Our target was a HigA family addiction module antidote protein from Betaproteobacteria, the antitoxin half of a toxin-antitoxin pair. The site was a largely hydrophobic patch of helices and their adjoining loops, and the binder was an antibody Fv.

The target sequence: MDTRVPSAAAHALPPEPPAGVPLRLPVHPGRFLERQFLQPLGISQTRAAALLGVSRRRVNELVMGHRAMSPDTALRCAIAFGTTVTFWLHLQVQWDAWQAWRALRGQVRAGQPLPPVVVAGASGPSQAAARRLRRRAAAAPHTAA

The starting design: VH: QVQLQESGPGLVKPSETLSLTCTVSGFSINSAHIHWVRQAPGKGLEWLGVINPLDAKGYNTPFTSRLTISVDTSKNQFSLKLSSVTAADTAVYYCARFKEMAFDHWGQGTLVTVSS VL: EIVLTQSPDFQSVTPKEKVTITCRASQSIFTNLHWYQQKPDQSPKLLIKHASTLESGIPSRFSGSGSGTDFTLTINSLEAEDAATYYCQQSFVLPLTFGQGTKLEIK

Modelled complex:
């Protein structure tokens, strides 16, 4: 397969993931919530749902590790437990980074190329896209938090 | 201005119940996370437990059978009761506000001595 | 339960010198580590939160660093009023735990 977009077929992955990706399976933020907050505080899933203002199903899926901790859920937990929002979001980022690294390694071992990077350069709609990409990059969040 | 103040008897007999109150002002008690911490004379700090604004309580493992933490919002007061005390429970007892993962304000502390 | 081990237990220090106190956690706590100062017969006072964020009203000679398991409190140019016991505390998991303390005295 040969395309006008630069081929990523020859990119080798490093033997270890980039800094910031966990080396071992991290704890899912929902499992962490159950083990380190709900259980020690004696809070049932029903009461946690009331506490967080969400459905009981949403709490169950979260504590079972089947639902991501969204920014909305992280905010509700921060209020309920006196944490920062970034406390929960960091746990979710660790989980997501590990999952993404494992998936990417699986693709490379199966011979799938890395997805190509979108580049600026063509006229017309492509120039509009490039300007949008530059504006998006310039307006992108620049906070480390 | 945020203030926390512990009060209660300074002397408690062995096997009896230690009972303290923490009176708070300068912040909304309905959004407060209050923890109790103690410090034996000449020793370090020991976390006892927490109560959050939705009346959920958590206790340090050695105290789960003896410790009760509660709140009376009409009086702006938090309470601690520790039953079956021994000389090992002699300490300065603090209440502290937990905000953004840290104890940003502490009461002045009250010494409780367990002695016959 | 997460054990926090401070070093040293005690240090006698000359004014204006740089002081370093360490805290080692028995497992990774990311940046969920806070520092307190306790002067004799006083309650603890928050100095540094989240490993490195200086609490409002604390002199800039205090700083914190570290993540994971190894953390450092630094006092640049020690002043006489800094004689106290310093505690680290983790807030990553319950039960919350404190280091055993580091006592600083002025020579």
């Amino acid at each position: 397969m040969d395309t006008r977009v630069p081929s990523a077929a020859a990119h080798a992955l490093p033997p270890e993931p980039p800094a910031g990706v966990p080396l071992r399976l991290p704890v899912h933020p929902g499992r962490f919530l159950e083990r380190q907050f709900l259980q020690p505080l004696g809070i049932s899933q029903t009461r946690a749902a009331a506490l967080l203002g969400v459905s009981r199903r949403r709490v169950n899926e979260l504590v079972m590790g089947h639902r991501a901790m969204s920014p909305d859920t992280a905010l509700r937990c921060a209020i309920a437990f006196g944490t920062t929002v970034t406390f929960w979001l960091h746990l979710q980022v660790q989980w997501d980074a590990w999952q993404a690294w494992r998936a990417l390694r699986g693709q490379v071992r199966a011979g799938q190329p890395l997805p190509p990077v979108v580049v600026a350069g063509a006229s017309g709609p492509s120039q509009a896209a490039a300007r949008r990409l530059r504006r998006r990059a310039a307006a992108a969040p620049h906070t480390a938090a | 201005q945020v203030q926390l103040q512990e009060s209660g008897p300074g002397l408690v007999k062995p096997s009896e119940t230690l009972s303290l109150t923490c009176t708070v002002s300068g912040f909304s008690i309905n959004s407060a996370h209050i923890h109790w911490v103690r410090q034996a004379p000449g020793k370090g700090l020991e976390w006892l437990g927490v109560i959050n604004p939705l009346d959920a309580k958590g206790y340090n493992t050695p105290f789960t059978s003896r410790l009760t933490i509660s709140v009376d919002t009409s009086k702006n007061q938090f309470s601690l009761k520790l039953s079956s005390v021994t000389a090992a429970d002699t300490a300065v007892y603090y209440c502290a506000r937990f905000k953004e993962m840290a104890f940003d304000h502490w009461g002045q502390g009250t010494l409780v001595t367990v002695s016959s | 339960e997460i054990v926090l081990t401070q070093s040293p237990d005690f240090q006698s220090v000359t004014p204006k010198e740089k002081v370093t106190i360490t805290c080692r956690a028995s497992q990774s706590i990311f940046t969920n580590l806070h520092w307190y100062q306790q002067k004799p017969d006083q309650s603890p006072k928050l100095l540094i939160k989240h490993a490195s964020t200086l609490e409002s009203g604390i002199p800039s000679r205090f700083s914190g660093s570290g993540s994971g398991t190894d953390f450092t409190l630094t006092i640049n140019s020690l002043e006489a009023e800094d004689a106290a016991t310093y505690y680290c505390q983790q807030s990553f998991v319950l039960p919350l735990t404190f280091g055993q303390g580091t006592k600083l005295e002025i020579k």

Every structure and outcome here came from prediction, and none was measured. Residues are numbered sequentially along each chain, with HC and LC marking the antibody's heavy and light chains. Each mutant was built on the best design so far, the reference, and compared with it.

We begin with HC A56I, which came out ahead in the prediction. In CDR-H2, the small alanine had reached only the target's Ile43. Isoleucine kept that contact and added Leu41 and Leu51, so the larger branched side chain probably filled this hydrophobic cluster better. This mutant became the reference.

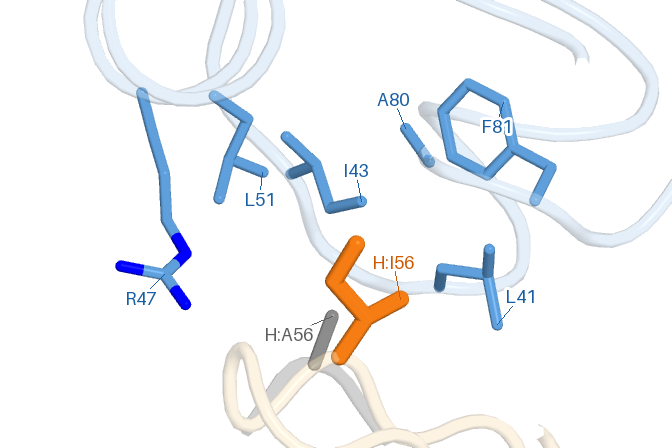
HC A56I near target Leu41, Ile43 and Leu51, with the old side chain gray, the new one orange and target residues blue. In every panel, a dashed line is a polar contact in that particular model; a bond that most other predictions lack is treated as absent in the text.

HC H33S ranked far worse. The CDR-H1 histidine had hydrogen-bonded to the backbone of target Ile79 and Gly82 while resting against Phe81 and Gly82. Serine was presumably too short to do both jobs, although this mutant gave no reliable structure in which to check. The histidine stayed.

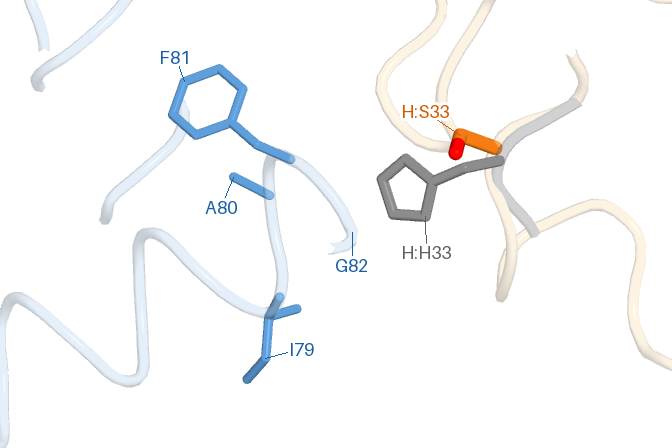
HC H33S laid onto the earlier design's pose, beside target Ile79, Phe81 and Gly82.

The pair HC F98Y + LC F30N was predicted to strengthen binding. In CDR-H3, tyrosine lay against target Gly82 just as phenylalanine had. In CDR-L1, asparagine kept the contact with target His90 and gave up Gln94. Those contacts did not explain the gain, and neither swap could be credited alone. Both were carried forward.

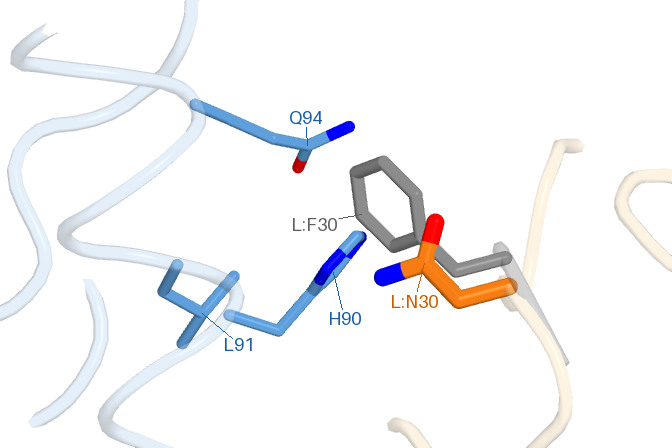
LC F30N beside target His90, Leu91 and Gln94.

Next came HC P53W, and it ranked better. The CDR-H2 proline had made no lasting contact, whereas tryptophan reached target Ile79. Nearby, HC His33 recovered its hydrogen bond to the target's Gly82 backbone, and HC Ile56 added contacts with Ala80 and Phe81. The broad ring may have both covered hydrophobic surface and helped its neighbors settle. It joined the reference.

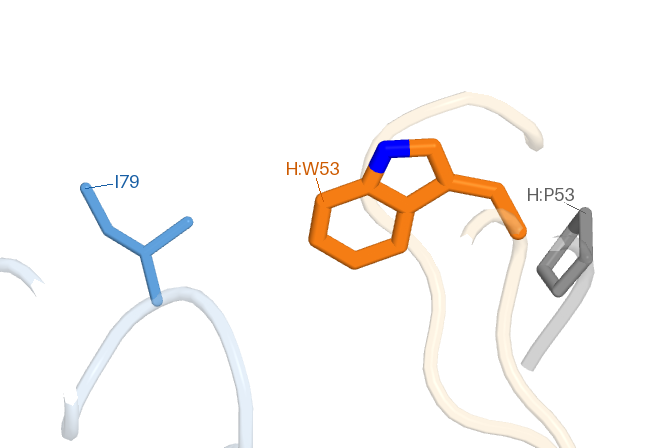
HC P53W beside target Ile79.

HC N52V + LC V93Y fell far behind in the prediction. HC Asn52 had hydrogen-bonded to the backbone of target Ala80, which valine, having no polar group, merely grazed. In CDR-L3, tyrosine met the same target residues as the old valine, Phe32 and Gln36. HC Trp53 picked up a hydrogen bond to Ala80 and HC Asp55 a salt bridge to target Arg47, but HC His33 lost both its hydrogen bonds. Disruption of that polar network was a plausible cause, though the swaps were not tested separately. Neither was kept.

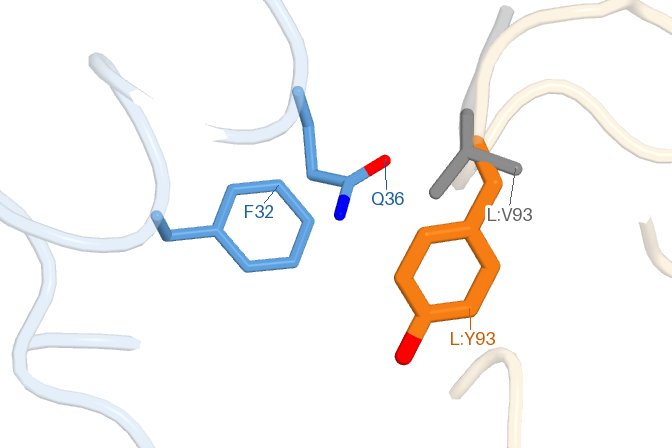
LC V93Y beside target Phe32 and Gln36.

With HC E100Y + LC N32V, the ranking was about level. HC position 100 still touched target Thr84, and LC position 32 still touched Phe87. Apparently neither contact depended much on the original charge or polarity. The reference stood.

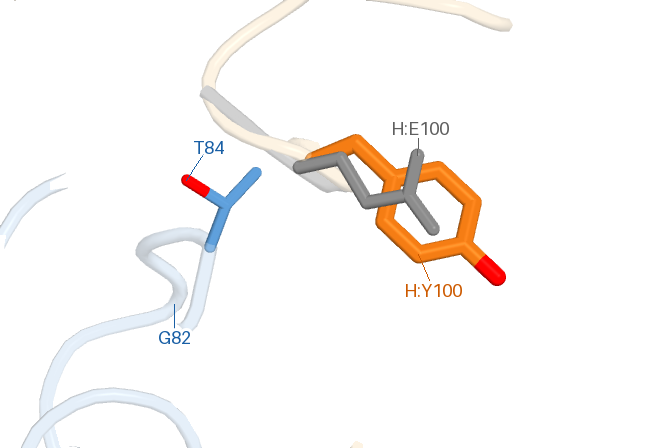
HC E100Y near target Gly82 and Thr84.

HC E100F + LC L94W was predicted to impair binding severely. Phenylalanine kept the contact with target Thr84 and added a backbone hydrogen bond to Gly82. In CDR-L3, leucine had nestled against target Pro40 and Leu41, but tryptophan left them, meeting Phe37 and bonding to the Gln36 backbone. Since an aromatic ring had just been tolerated at HC position 100, the bulky tryptophan was the likelier cause. The pair was dropped.

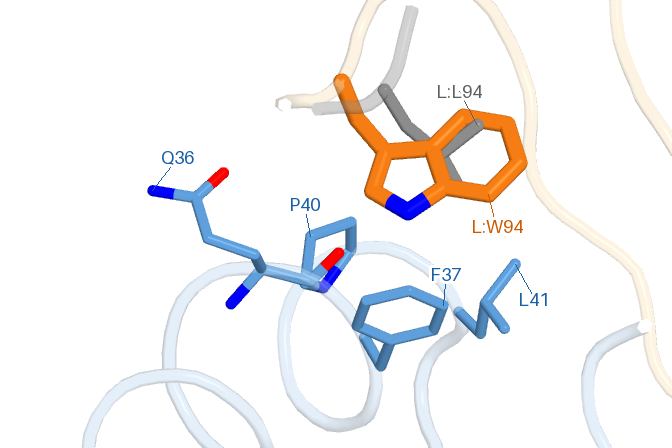
LC L94W among target Gln36, Phe37, Pro40 and Leu41.

The single swap HC Y98I ranked far worse and was discarded. Tyrosine had lain against target Gly82, while isoleucine found no stable partner. HC His33 and HC Asn52 also lost their hydrogen bonds to target Ile79 and Ala80, and HC Trp53 came off Ile79, despite new contacts elsewhere. Glycine leaves its backbone exposed, and a flat ring may cover that surface in a way a branched side chain cannot.

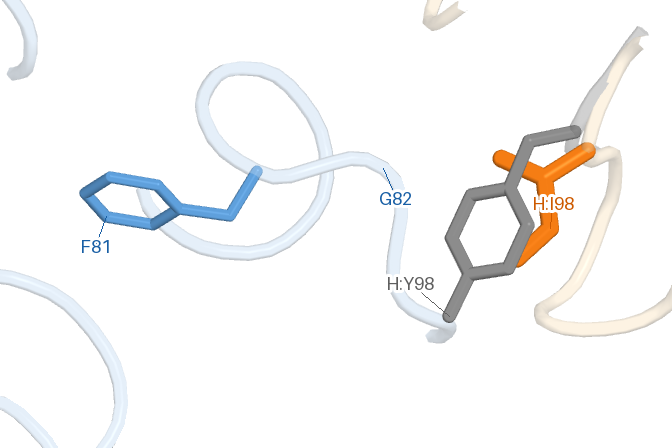
HC Y98I near target Phe81 and Gly82.

HC L54Q + HC Y98T came out far behind in the prediction. The CDR-H2 leucine had pressed against target Leu51 and Ala80, whereas polar glutamine only brushed Arg47 and Leu51. Threonine lost touch with Gly82, the antibody shifted, and HC His33 lost both hydrogen bonds. The missing ring might have accounted for much of this, so the cost of glutamine remained uncertain. Both swaps were set aside.

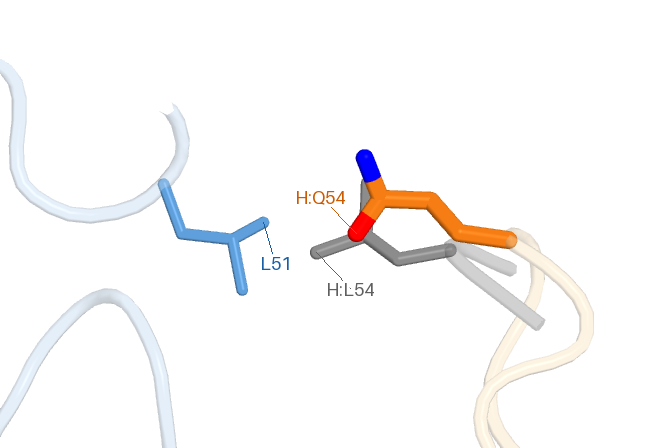
HC L54Q beside target Leu51, with the old binder laid onto the new pose.

For HC I56M + HC Y98T, the prediction was much weaker binding. Threonine again made no lasting contact. Methionine held on to target Leu41 and Phe81 but lost Ile43, Leu51 and Ala80, suggesting that a flexible, unbranched chain fitted the cluster less snugly. Either swap could have contributed, and the reference was unchanged.

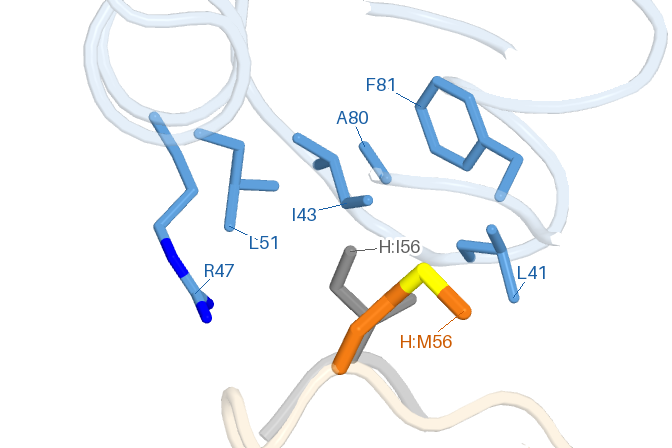
HC I56M among target Leu41, Ile43, Leu51, Ala80 and Phe81.

HC H33Y ranked worse. Tyrosine stayed against target Phe81, but bonded to the backbone of Ala80 in place of Ile79 and Gly82. HC Asn52 lost its own bond to Ala80, and HC Trp53 and HC Asp55 lost their contacts too. Histidine, which was retained, seemed to offer a polar ring of a size that suited this spot.

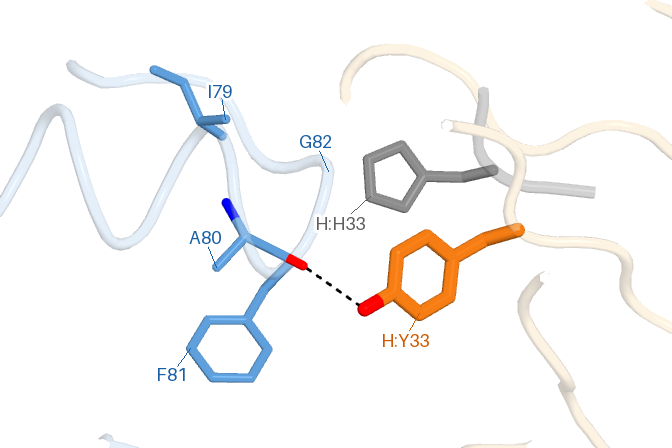
HC H33Y beside target Ile79, Ala80, Phe81 and Gly82.

HC D55N left the prediction essentially unchanged. Both residues hydrogen-bonded to target Arg47 through their own backbone, which probably explained why removing the negative charge mattered so little. The reference kept its aspartate.

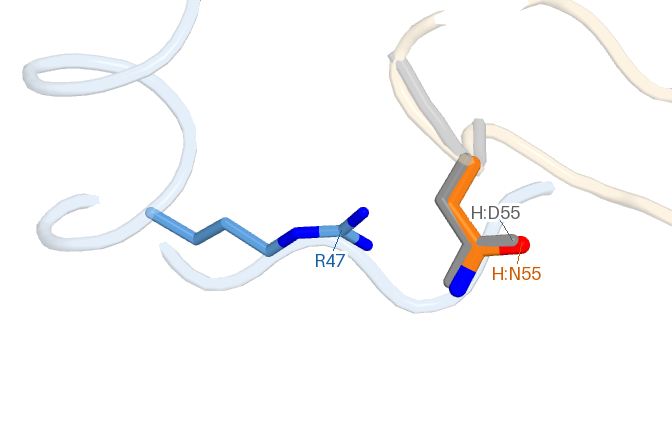
HC D55N beside target Arg47.

HC Y98L was predicted to weaken binding. Leucine only skimmed target Gly82, where tyrosine had made steady contact, and added contacts from HC Met101 and LC Phe92 did not compensate. That remaining touch may be why the setback was smaller than with isoleucine. Tyrosine stayed.

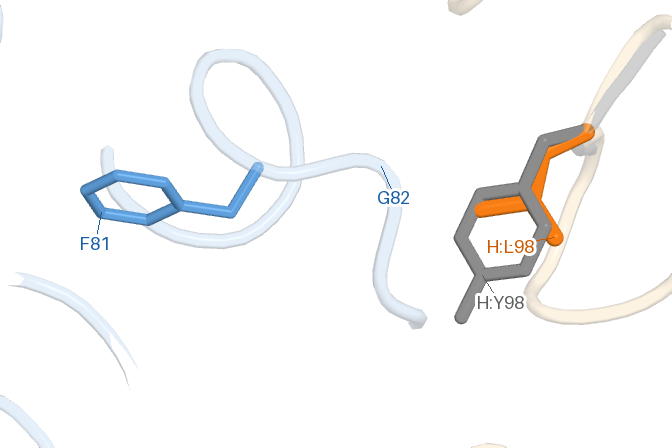
HC Y98L near target Phe81 and Gly82.

HC I56M + HC G58N ranked far worse. Methionine touched target Phe37, Leu41 and Phe81, again giving up Ile43, Leu51 and Ala80. HC Gly58 had scarcely reached target Leu41, and asparagine hydrogen-bonded to that residue's backbone, but the antibody now sat in a different pose. Poorer packing or the loss of glycine's flexibility could have been responsible. Neither swap was adopted.

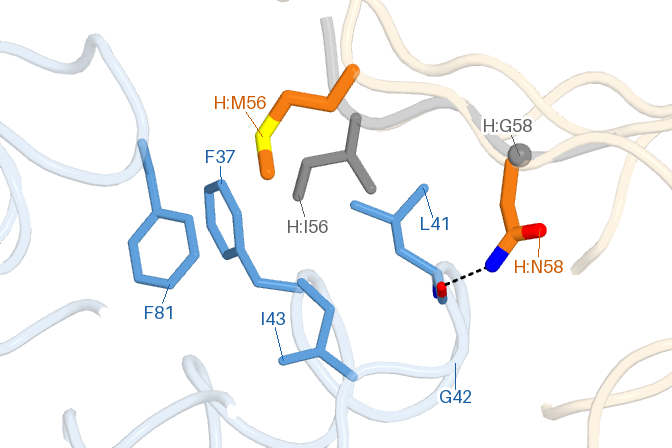
HC I56M + HC G58N near target Phe37, Leu41, Ile43 and Phe81, with the old binder laid onto the new pose.

The best design overall therefore carried HC P53W + HC A56I + HC F98Y + LC F30N. It ranked far better than the start, and its interface was predicted with confidence.

Its sequence: VH: QVQLQESGPGLVKPSETLSLTCTVSGFSINSAHIHWVRQAPGKGLEWLGVINWLDIKGYNTPFTSRLTISVDTSKNQFSLKLSSVTAADTAVYYCARYKEMAFDHWGQGTLVTVSS VL: EIVLTQSPDFQSVTPKEKVTITCRASQSINTNLHWYQQKPDQSPKLLIKHASTLESGIPSRFSGSGSGTDFTLTINSLEAEDAATYYCQQSFVLPLTFGQGTKLEIK

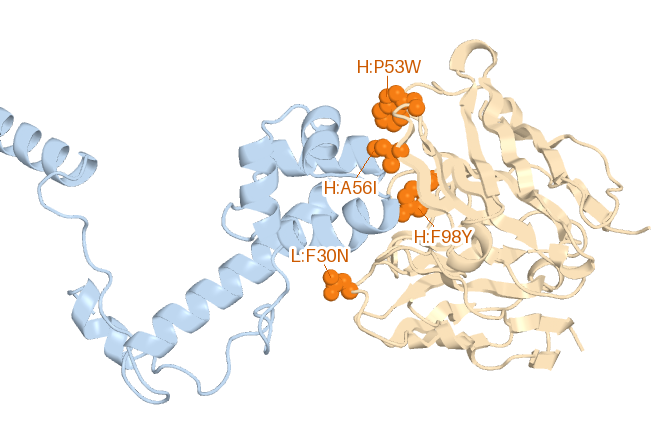
The whole final complex, with the target pale blue, the binder pale orange and side chains that differ from the start as orange spheres.

So what did this target want from a binder? Along its backbone from Ile79 to Gly82, the predictions favored compact hydrogen-bonding side chains, HC His33 and HC Asn52, with an aromatic ring at HC position 98. On the adjoining hydrophobic surface they favored a broad HC Trp53 and a branched HC Ile56, alongside HC Leu54. Further nonpolar contact came from LC Val93 and LC Leu94, and from HC Met101 and LC Phe92, which were never varied. HC positions 55 and 100 and LC position 32 appeared more forgiving.

The predictions went against serine or tyrosine at HC position 33 and against losing the ring at HC position 98. Less certainly, because the evidence came from paired swaps, they disfavored HC Val52, HC Gln54, HC Met56, HC Asn58 and LC Trp94. Above all, they favored keeping the existing backbone bonds and close packing over trading them for new hydrogen bonds elsewhere.